# A nanobody against an acylglycerol kinase family protein

The target is an acylglycerol kinase family protein from *Parageobacillus toebii*.

Target sequence: MKLYFIVNPAAKNGRCKKVWKRLEKVLRQKHISYEVFFTEKQGDGKRIARQIIESTSETAAIIAIGGNGTVHEIANGVFPFKHGIVGNIPAGTGNDFSRGIRIPNHPRK

Starting nanobody, numbered sequentially rather than by an antibody scheme: QVQLQESGGGSVQPGGSLTLSCAASGYTSGILFMGWFRQAPGKENEGVAAIDIEYGDTTYADSVKGRFTISRDNAKDTVYLRMNSLKPEDTAIYYCASLSLSEGGYFADKYWGQGTQVTVSS

The predicted pose of the binder on its target:
């Protein structure tokens, strides 16, 4: 499973950019492989998520840092594909994620 | 954790109509999508219809397009499946499902209702 982050750096009055910076430090300290993309306008979350999910058949966790609109755009981008996992890190709770990164294990249904 | 409760199942004649309801409770602010799956005897579970709970985008299986309509209430915690022009082939257990972030969690997961029987027979 590979981690992808879609960040809206302006969201929550710049707080999402700070959340990403803190998380990235932890990811590097733990030697966790990831890619990151930054949104500039409405619709970027869907476009980027679709590009990611179409580029690989490997399970992809695509994680929003940018609020409710971003997580819904990602969900719409990956919805037709079974190998996409949608994630969201709220601006106020990013510290909890950085302390205990957990990779979901989703049994097939 | 989100909990889902279906209602509205029953028996109808071919050509009839039913409306299923699914009420979400518990941690509902994490819901991204809600929808319906069905499983007929001896068949695999199949997706029927889904709606983005916040923005209203809908998706339908080809087999139900033009006959079924998914919608949501104003509070965005209940969805409806209006089923028209029902056929014997629509006979199945219908499951409400959600794609939802859990409370305190960072990843979306599927949550399932208990199922409601729809029977279409002459």
């Amino acid at each position: 499973m590979k981690l992808y982050f879609i960040v809206n750096p302006a969201a929550k009055n710049g707080r999402c950019k700070k959340v990403w910076k803190r998380l990235e430090k932890v990811l590097r300290q733990k030697h966790i492989s990831y890619e990151v993309f930054f949104t500039e306008k409405q619709g970027d979350g869907k476009r980027i998520a679709r590009q990611i999910i179409e580029s690989t058949s490997e399970t992809a966790a695509i994680i929003a840092i940018g609020g409710n609109g971003t997580v819904h755009e990602i969900a719409n981008g990956v919805f037709p594909f079974k190998h996409g996992i949608v994630g969201n890190i709220p601006a106020g709770t990013g510290n909890d994620f950085s302390r205990g990164i957990r990779i979901p294990n989703h049994p097939r249904k | 954790q989100v909990q889902l409760q279906e209602s509205g199942g029953g028996s109808v004649q071919p050509g009839g109509s039913l409306t299923l309801s699914c009420a979400a409770s518990g941690y509902t602010s994490g819901i991204l999508f809600m929808g319906w799956f069905r499983q007929a005897p001896g068949k695999e579970n199949e997706g029927v219809a889904a709606i983005d709970i916040e923005y209203g985008d809908t998706t339908y299986a080809d087999s139900v397009k033009g006959r079924f309509t998914i919608s949501r209430d104003n509070a965005k915690d209940t969805v409806y499946l209006r089923m028209n022009s029902l056929k014997p082939e629509d006979t199945a257990i219908y499951y409400c499902a959600s794609l939802s972030l859990s409370e305190g969690g960072y990843f979306a997961d599927k949550y399932w209702g208990q199922g409601t029987q729809v029977t279409v027979s002459s």

All structures and binding outcomes here are computed, not measured.

## CDR3 and the target's strand

Q: Is Leu101→Phe + Asp109→Lys harmful or helpful?

A: Helpful, the prediction says, and both mutations enter the parent sequence, the best design so far. Leu101 touches only target Asn88, while the larger Phe also reaches Val71 and Gly87. Binder residue 109 makes no lasting contact either way, so the ring is a plausible but unproven cause.

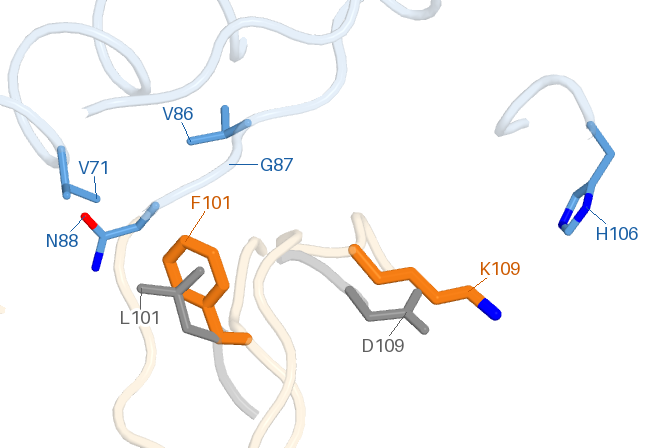
Leu101→Phe + Asp109→Lys with target Val71, Gly87 and Asn88; old side chains are gray, new ones orange and target residues blue. Dashes in these pictures mark polar contacts in a single prediction; the discussion ignores those that don't recur across predictions.

Q: Would Lys110→Arg make a stronger or a weaker candidate?

A: Stronger, as modelled, and it is kept. Both side chains hydrogen-bond to the backbone of target Phe79 and Phe81. Binder Leu32 gains target Ala75 while binder Phe101 loses Gly87, so the contacts offer no clear explanation.

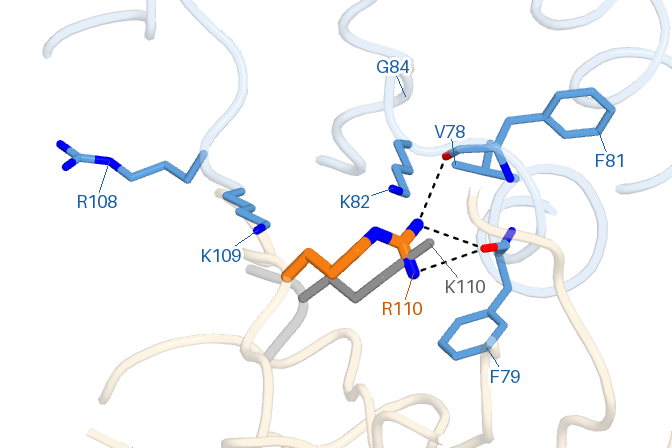
Lys110→Arg with target Phe79, Phe81 and Lys82.

Q: How does Phe101→Ser affect binding?

A: The predicted effect is strongly negative, so Phe stays. Small, polar serine gives up the packing against target Val71 and Asn88, and binder Leu32 loses target Ala75. This position seems to need hydrophobic bulk.

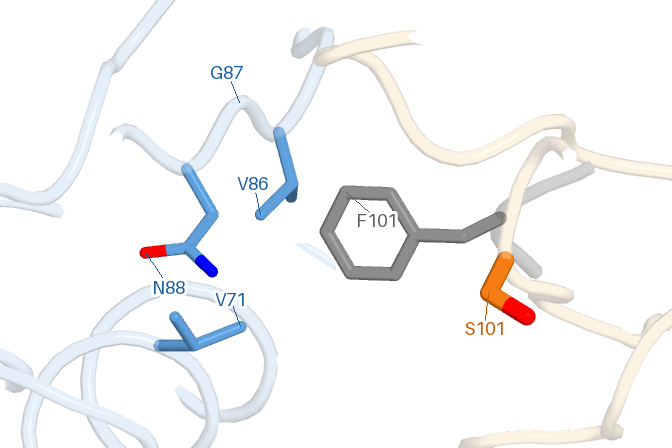
Phe101→Ser with target Val71, Gly87 and Asn88.

## The loops along the target's helix and strands

Q: Does Phe33→Leu + Ile53→Pro + Ser102→Pro retain less affinity than the parent sequence?

A: No, it is predicted to hold more, and all three carry forward. Leu33 covers target Ala75, Asn76 and Phe79, as Phe did. Neither proline makes steady contact, though they may stiffen their loops. Nearby, binder Asp52 gains a hydrogen bond to target Asn76, and binder Glu54 and Tyr55 settle against the helix. No single mutation can take the credit.

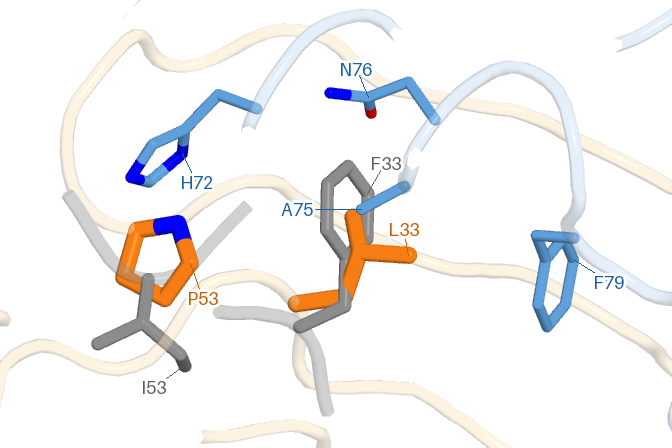
Phe33→Leu + Ile53→Pro with target His72, Ala75, Asn76 and Phe79.

Q: Is the Phe107→Ile variant going to bind worse?

A: No, about equally by computation, and the parent sequence stands. Phe107 lies against target Ile63, Ile85, Gly87, Phe97 and Pro104, while Ile keeps only Ile85. The ring's wider reach apparently adds little.

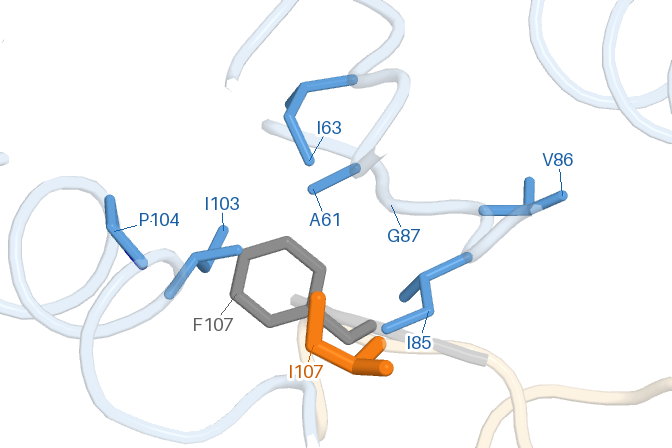
Phe107→Ile with target Ile63, Ile85, Gly87 and Pro104.

Q: Does Asp52→Glu + Phe101→Leu + Arg110→Lys help or harm?

A: It greatly harms predicted binding and is dropped. The longer Glu52 keeps a hydrogen bond to target His72 but loses the one to Asn76. Leu101 lets go of target Val71 and Gly87, and binder residue 110 only grazes the surface either way. Binder Glu54 and Tyr55 also lose their bonds to target Asn68, so the damage may be cumulative.

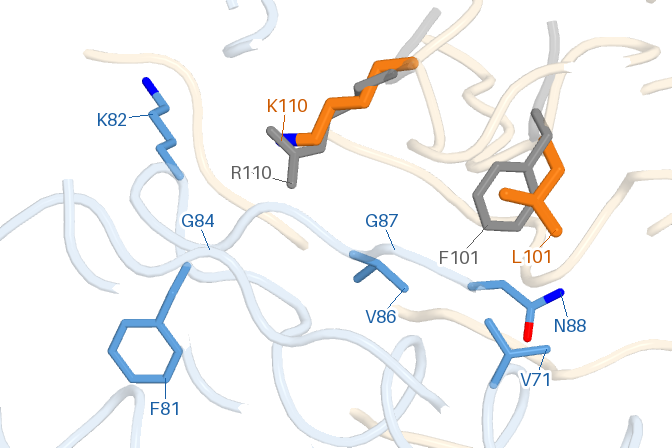
Phe101→Leu + Arg110→Lys with target Val71, Lys82, Gly87 and Asn88.

Q: Would Leu32→Phe + Leu99→Ser + Arg110→Val be a stronger or a weaker binder?

A: Far weaker in the prediction, and it is discarded. In the parent sequence, Leu32 in CDR1 rests on target Val71, His72 and Ala75, while binder Leu99 and Arg110 make only glancing contact. The variant cannot be placed reliably on the target, so contacts cannot show which mutation matters.

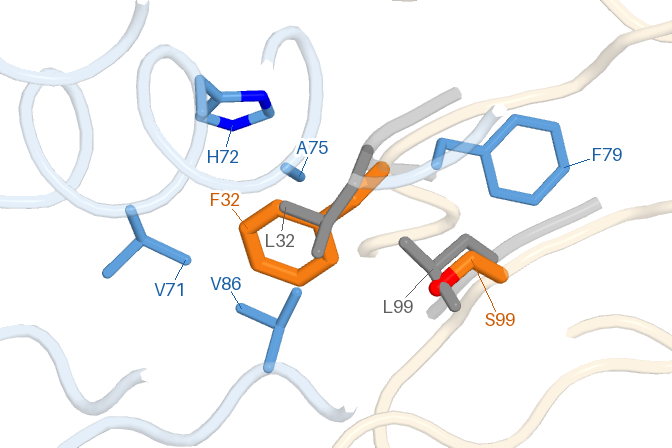
Leu32→Phe + Leu99→Ser with target Val71, His72, Ala75 and Val86.

Q: What is the impact of Leu33→Ile + Asp52→Asn + Leu99→Phe?

A: Strongly negative for modelled binding, so none is kept. Ile33 holds the same partners, and Phe99 spreads across target Ala75, Val78, Phe79 and Val86. However, Asn52 loses the hydrogen bond to target Asn76, and binder Glu54 and Tyr55 lose theirs to target Asn68. The added bulk may unsettle CDR2's polar contacts.

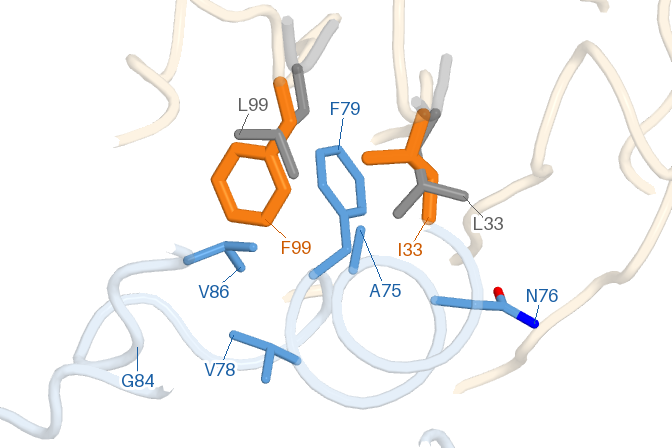
Leu99→Phe + Leu33→Ile with target Ala75, Val78, Phe79 and Val86.

Q: Does Leu32→Ile + Leu33→Ile + Phe107→Ile have less affinity than the parent sequence?

A: Yes, less is predicted, and it is set aside. Ile32 loses target Val71, Ile33 keeps its partners, and Ile107 merely brushes the target's strands. Since Phe107→Ile alone is neutral, the CDR1 mutations or the combination may be responsible. Isoleucine branches closer to the backbone than leucine, so equal size need not mean equal fit.

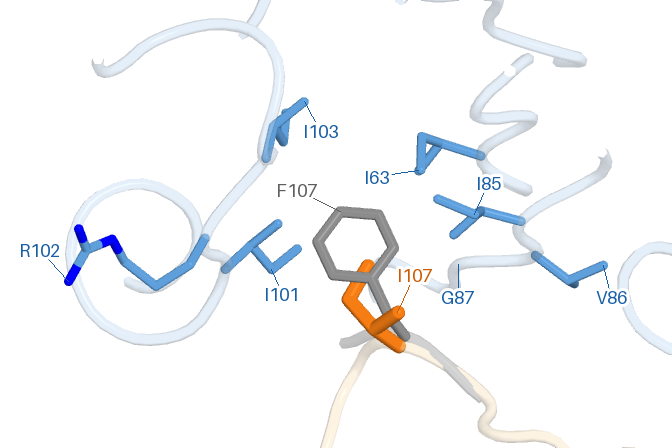
Phe107→Ile with target Ile63, Ile85, Val86 and Gly87.

## Around target Asn76, Phe79 and the strands

Q: Is Leu33→Ala + Ala50→Trp + Phe107→Tyr harmful or helpful?

A: Helpful, as computed, and this becomes the parent sequence. Ala50 in CDR2 touches only target Phe79, whereas Trp covers Asn76, Phe79 and Pro80 and hydrogen-bonds to the Asn76 backbone. The smaller Ala33 withdraws from target Asn76, perhaps making room for the tryptophan. Tyr107 keeps target Ile63, Ile85 and Gly87. The three contributions cannot be separated.

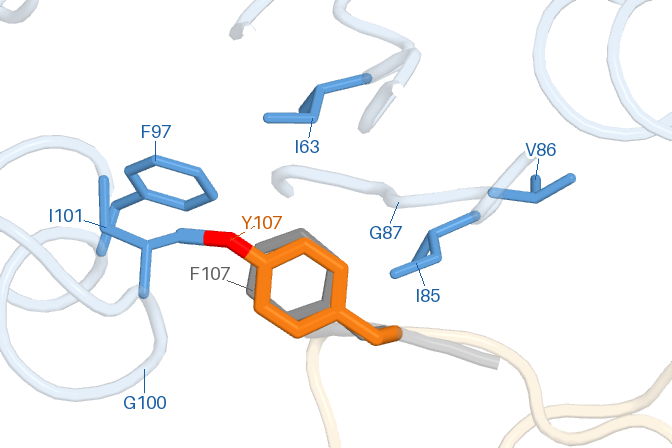
Phe107→Tyr with target Ile63, Ile85, Gly87 and Phe97.

Q: Would Leu32→Phe + Ala97→Asp + Phe101→Met bind more strongly or more weakly?

A: More weakly, by prediction, so it is not adopted. Phe32 keeps its packing but loses a backbone hydrogen bond with target His72. Flexible Met101 loses target Val71 and Gly87 and only skims Asn88. Binder Asp97 puts a charge against target Phe79, probably a poor match for that nonpolar ring.

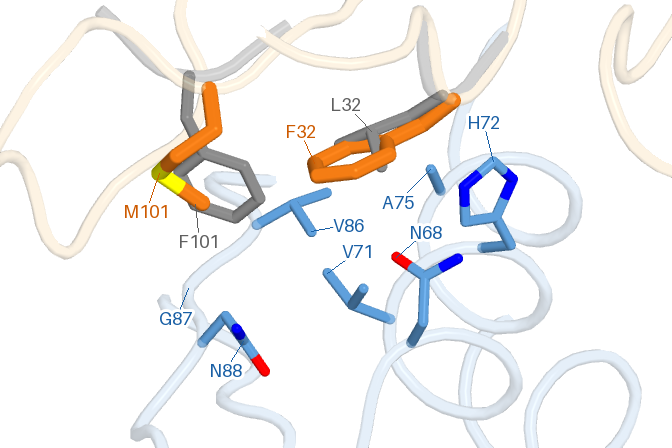
Leu32→Phe + Phe101→Met with target Val71, His72, Gly87 and Asn88.

Q: How would you describe the effect of Asp52→Ser + Leu99→Phe + Tyr106→Lys?

A: Negative for predicted binding, and the parent sequence stays. Tyr106 pairs backbone to backbone with target Asn88 and leans on Pro90 and Phe97. Lys loses all of this, suggesting that the ring helps hold the backbone in place. Ser52 also gives up target His72, and Phe99's added contact with target Val86 does not rescue the variant.

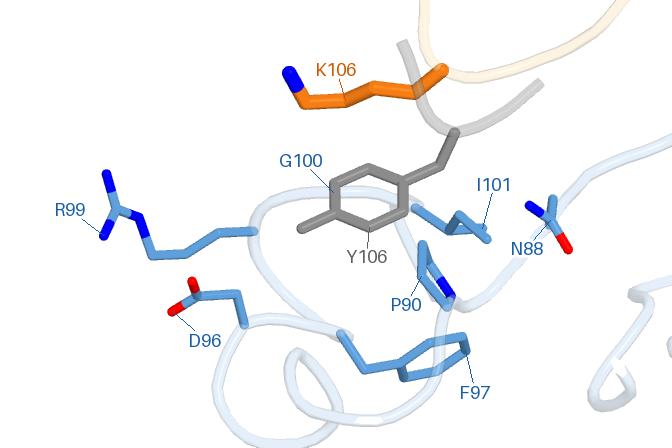
Tyr106→Lys with target Asn88, Pro90 and Phe97.

Q: Does Trp50→Gln + Leu99→Trp + Tyr107→Trp retain less affinity than the parent sequence?

A: Yes, far less is expected, and it is rejected. Trp107 reaches much more of the target, including Ala61, Ile103 and Pro104, and Trp99 trades target Phe79 for Val78 and Val86. Yet Gln50 loses the packing against target Asn76 and Pro80, and binder Leu32 and Asp52 each lose a backbone hydrogen bond with the helix. Those losses may outweigh the new contacts.

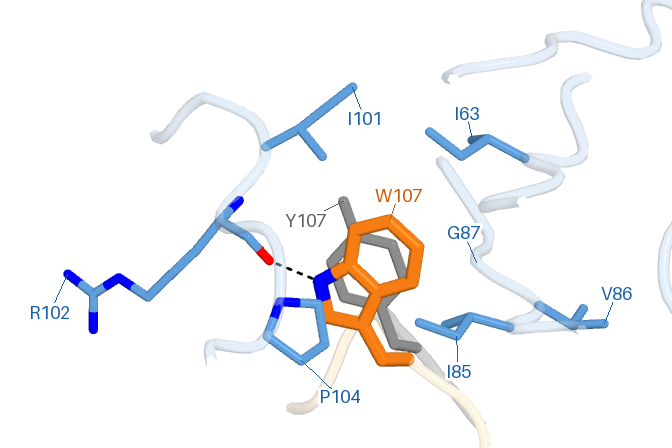
Tyr107→Trp with target Ile63, Ile85, Arg102 and Pro104.

## Around target Asn68 and His72

Q: Will the Glu54→Met variant bind worse?

A: No, about equally in the model, and Glu stays. Both side chains rest against target His72, so this CDR2 contact does not seem to depend on charge.

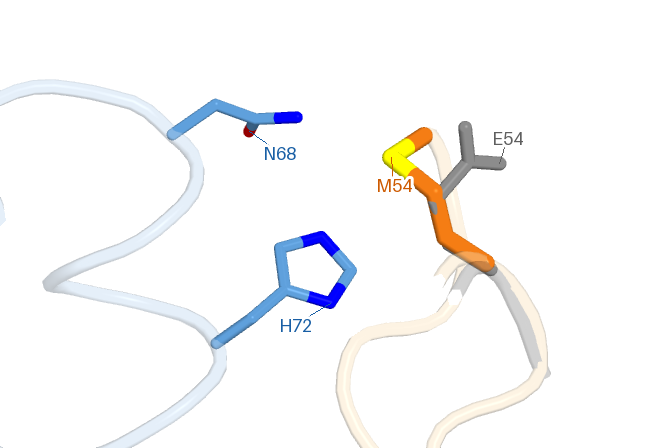
Glu54→Met with target Asn68 and His72.

Q: Is Leu32→Val + Tyr55→Phe + Tyr107→Leu helpful or harmful?

A: Neither, according to the prediction, and the parent sequence is unchanged. Val32 loses target Val71, Phe55 lacks the hydroxyl that bonds to target Asn68, and Leu107 keeps only target Ile85. These losses may be minor, or offset as binder Phe101 and Ala108 pick up target Val86.

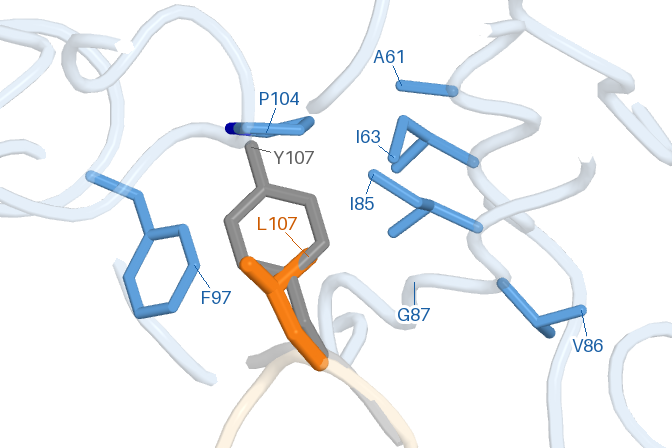
Tyr107→Leu with target Ile63, Ile85 and Gly87.

Q: Would Leu32→Val + Asp52→Asn + Phe101→Leu be a stronger or a weaker candidate?

A: Neither; its computed binding is equivalent, and it is not carried forward. Val32 again loses target Val71, and Asn52 gives up target His72 but holds Asn76. Leu101 now reaches target Val71 as well as Asn88, which may explain why leucine is tolerated here.

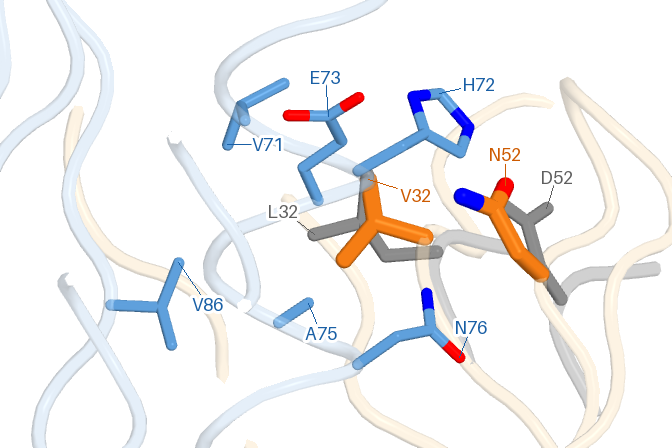
Leu32→Val + Asp52→Asn with target Val71, His72, Ala75 and Asn76.

## The whole interface

The best design carries Phe33→Ala + Ala50→Trp + Ile53→Pro + Leu101→Phe + Ser102→Pro + Phe107→Tyr + Asp109→Lys + Lys110→Arg. It is predicted to bind far better than the starting nanobody, with a confidently modelled interface.

Final sequence: QVQLQESGGGSVQPGGSLTLSCAASGYTSGILAMGWFRQAPGKENEGVAWIDPEYGDTTYADSVKGRFTISRDNAKDTVYLRMNSLKPEDTAIYYCASLSFPEGGYYAKRYWGQGTQVTVSS

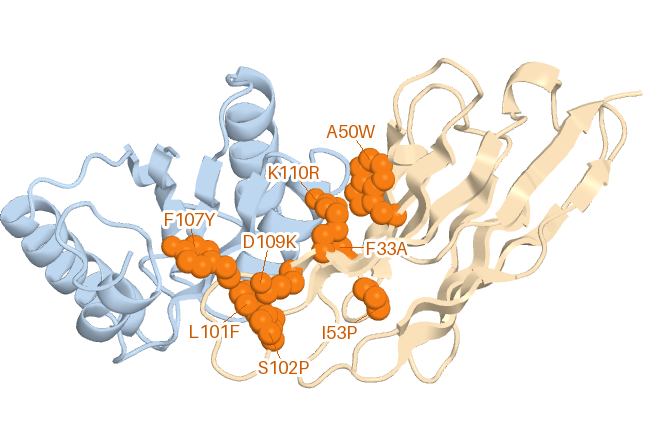
The final complex, with the target pale blue, the binder pale orange and side chains that differ from the start as orange spheres.

The predictions favor a binder that grips the target's helix from Val71 to Phe79 while binder residues 106 and 108 pair their backbones with target Asn88 and Val86. Along the helix, they favor binder Trp50 beside a small Ala33, an aliphatic Leu or Val at 32, and a short polar residue at 52 that stays bonded to target Asn76.

In CDR3, they favor a hydrophobic residue at 101 that reaches target Val71, Tyr at 106, and Arg over Lys at 110. Binder position 107 accepts several hydrophobic side chains, and 54 needs no charge.

The clearest thing to avoid is serine at binder position 101. Phe at 32, Ile at 33, Lys at 106 and replacements for Leu99 appear only in variants predicted to bind worse, though always alongside other mutations. Extra bulk does not seem to pay when it comes with the loss of hydrogen bonds to the helix.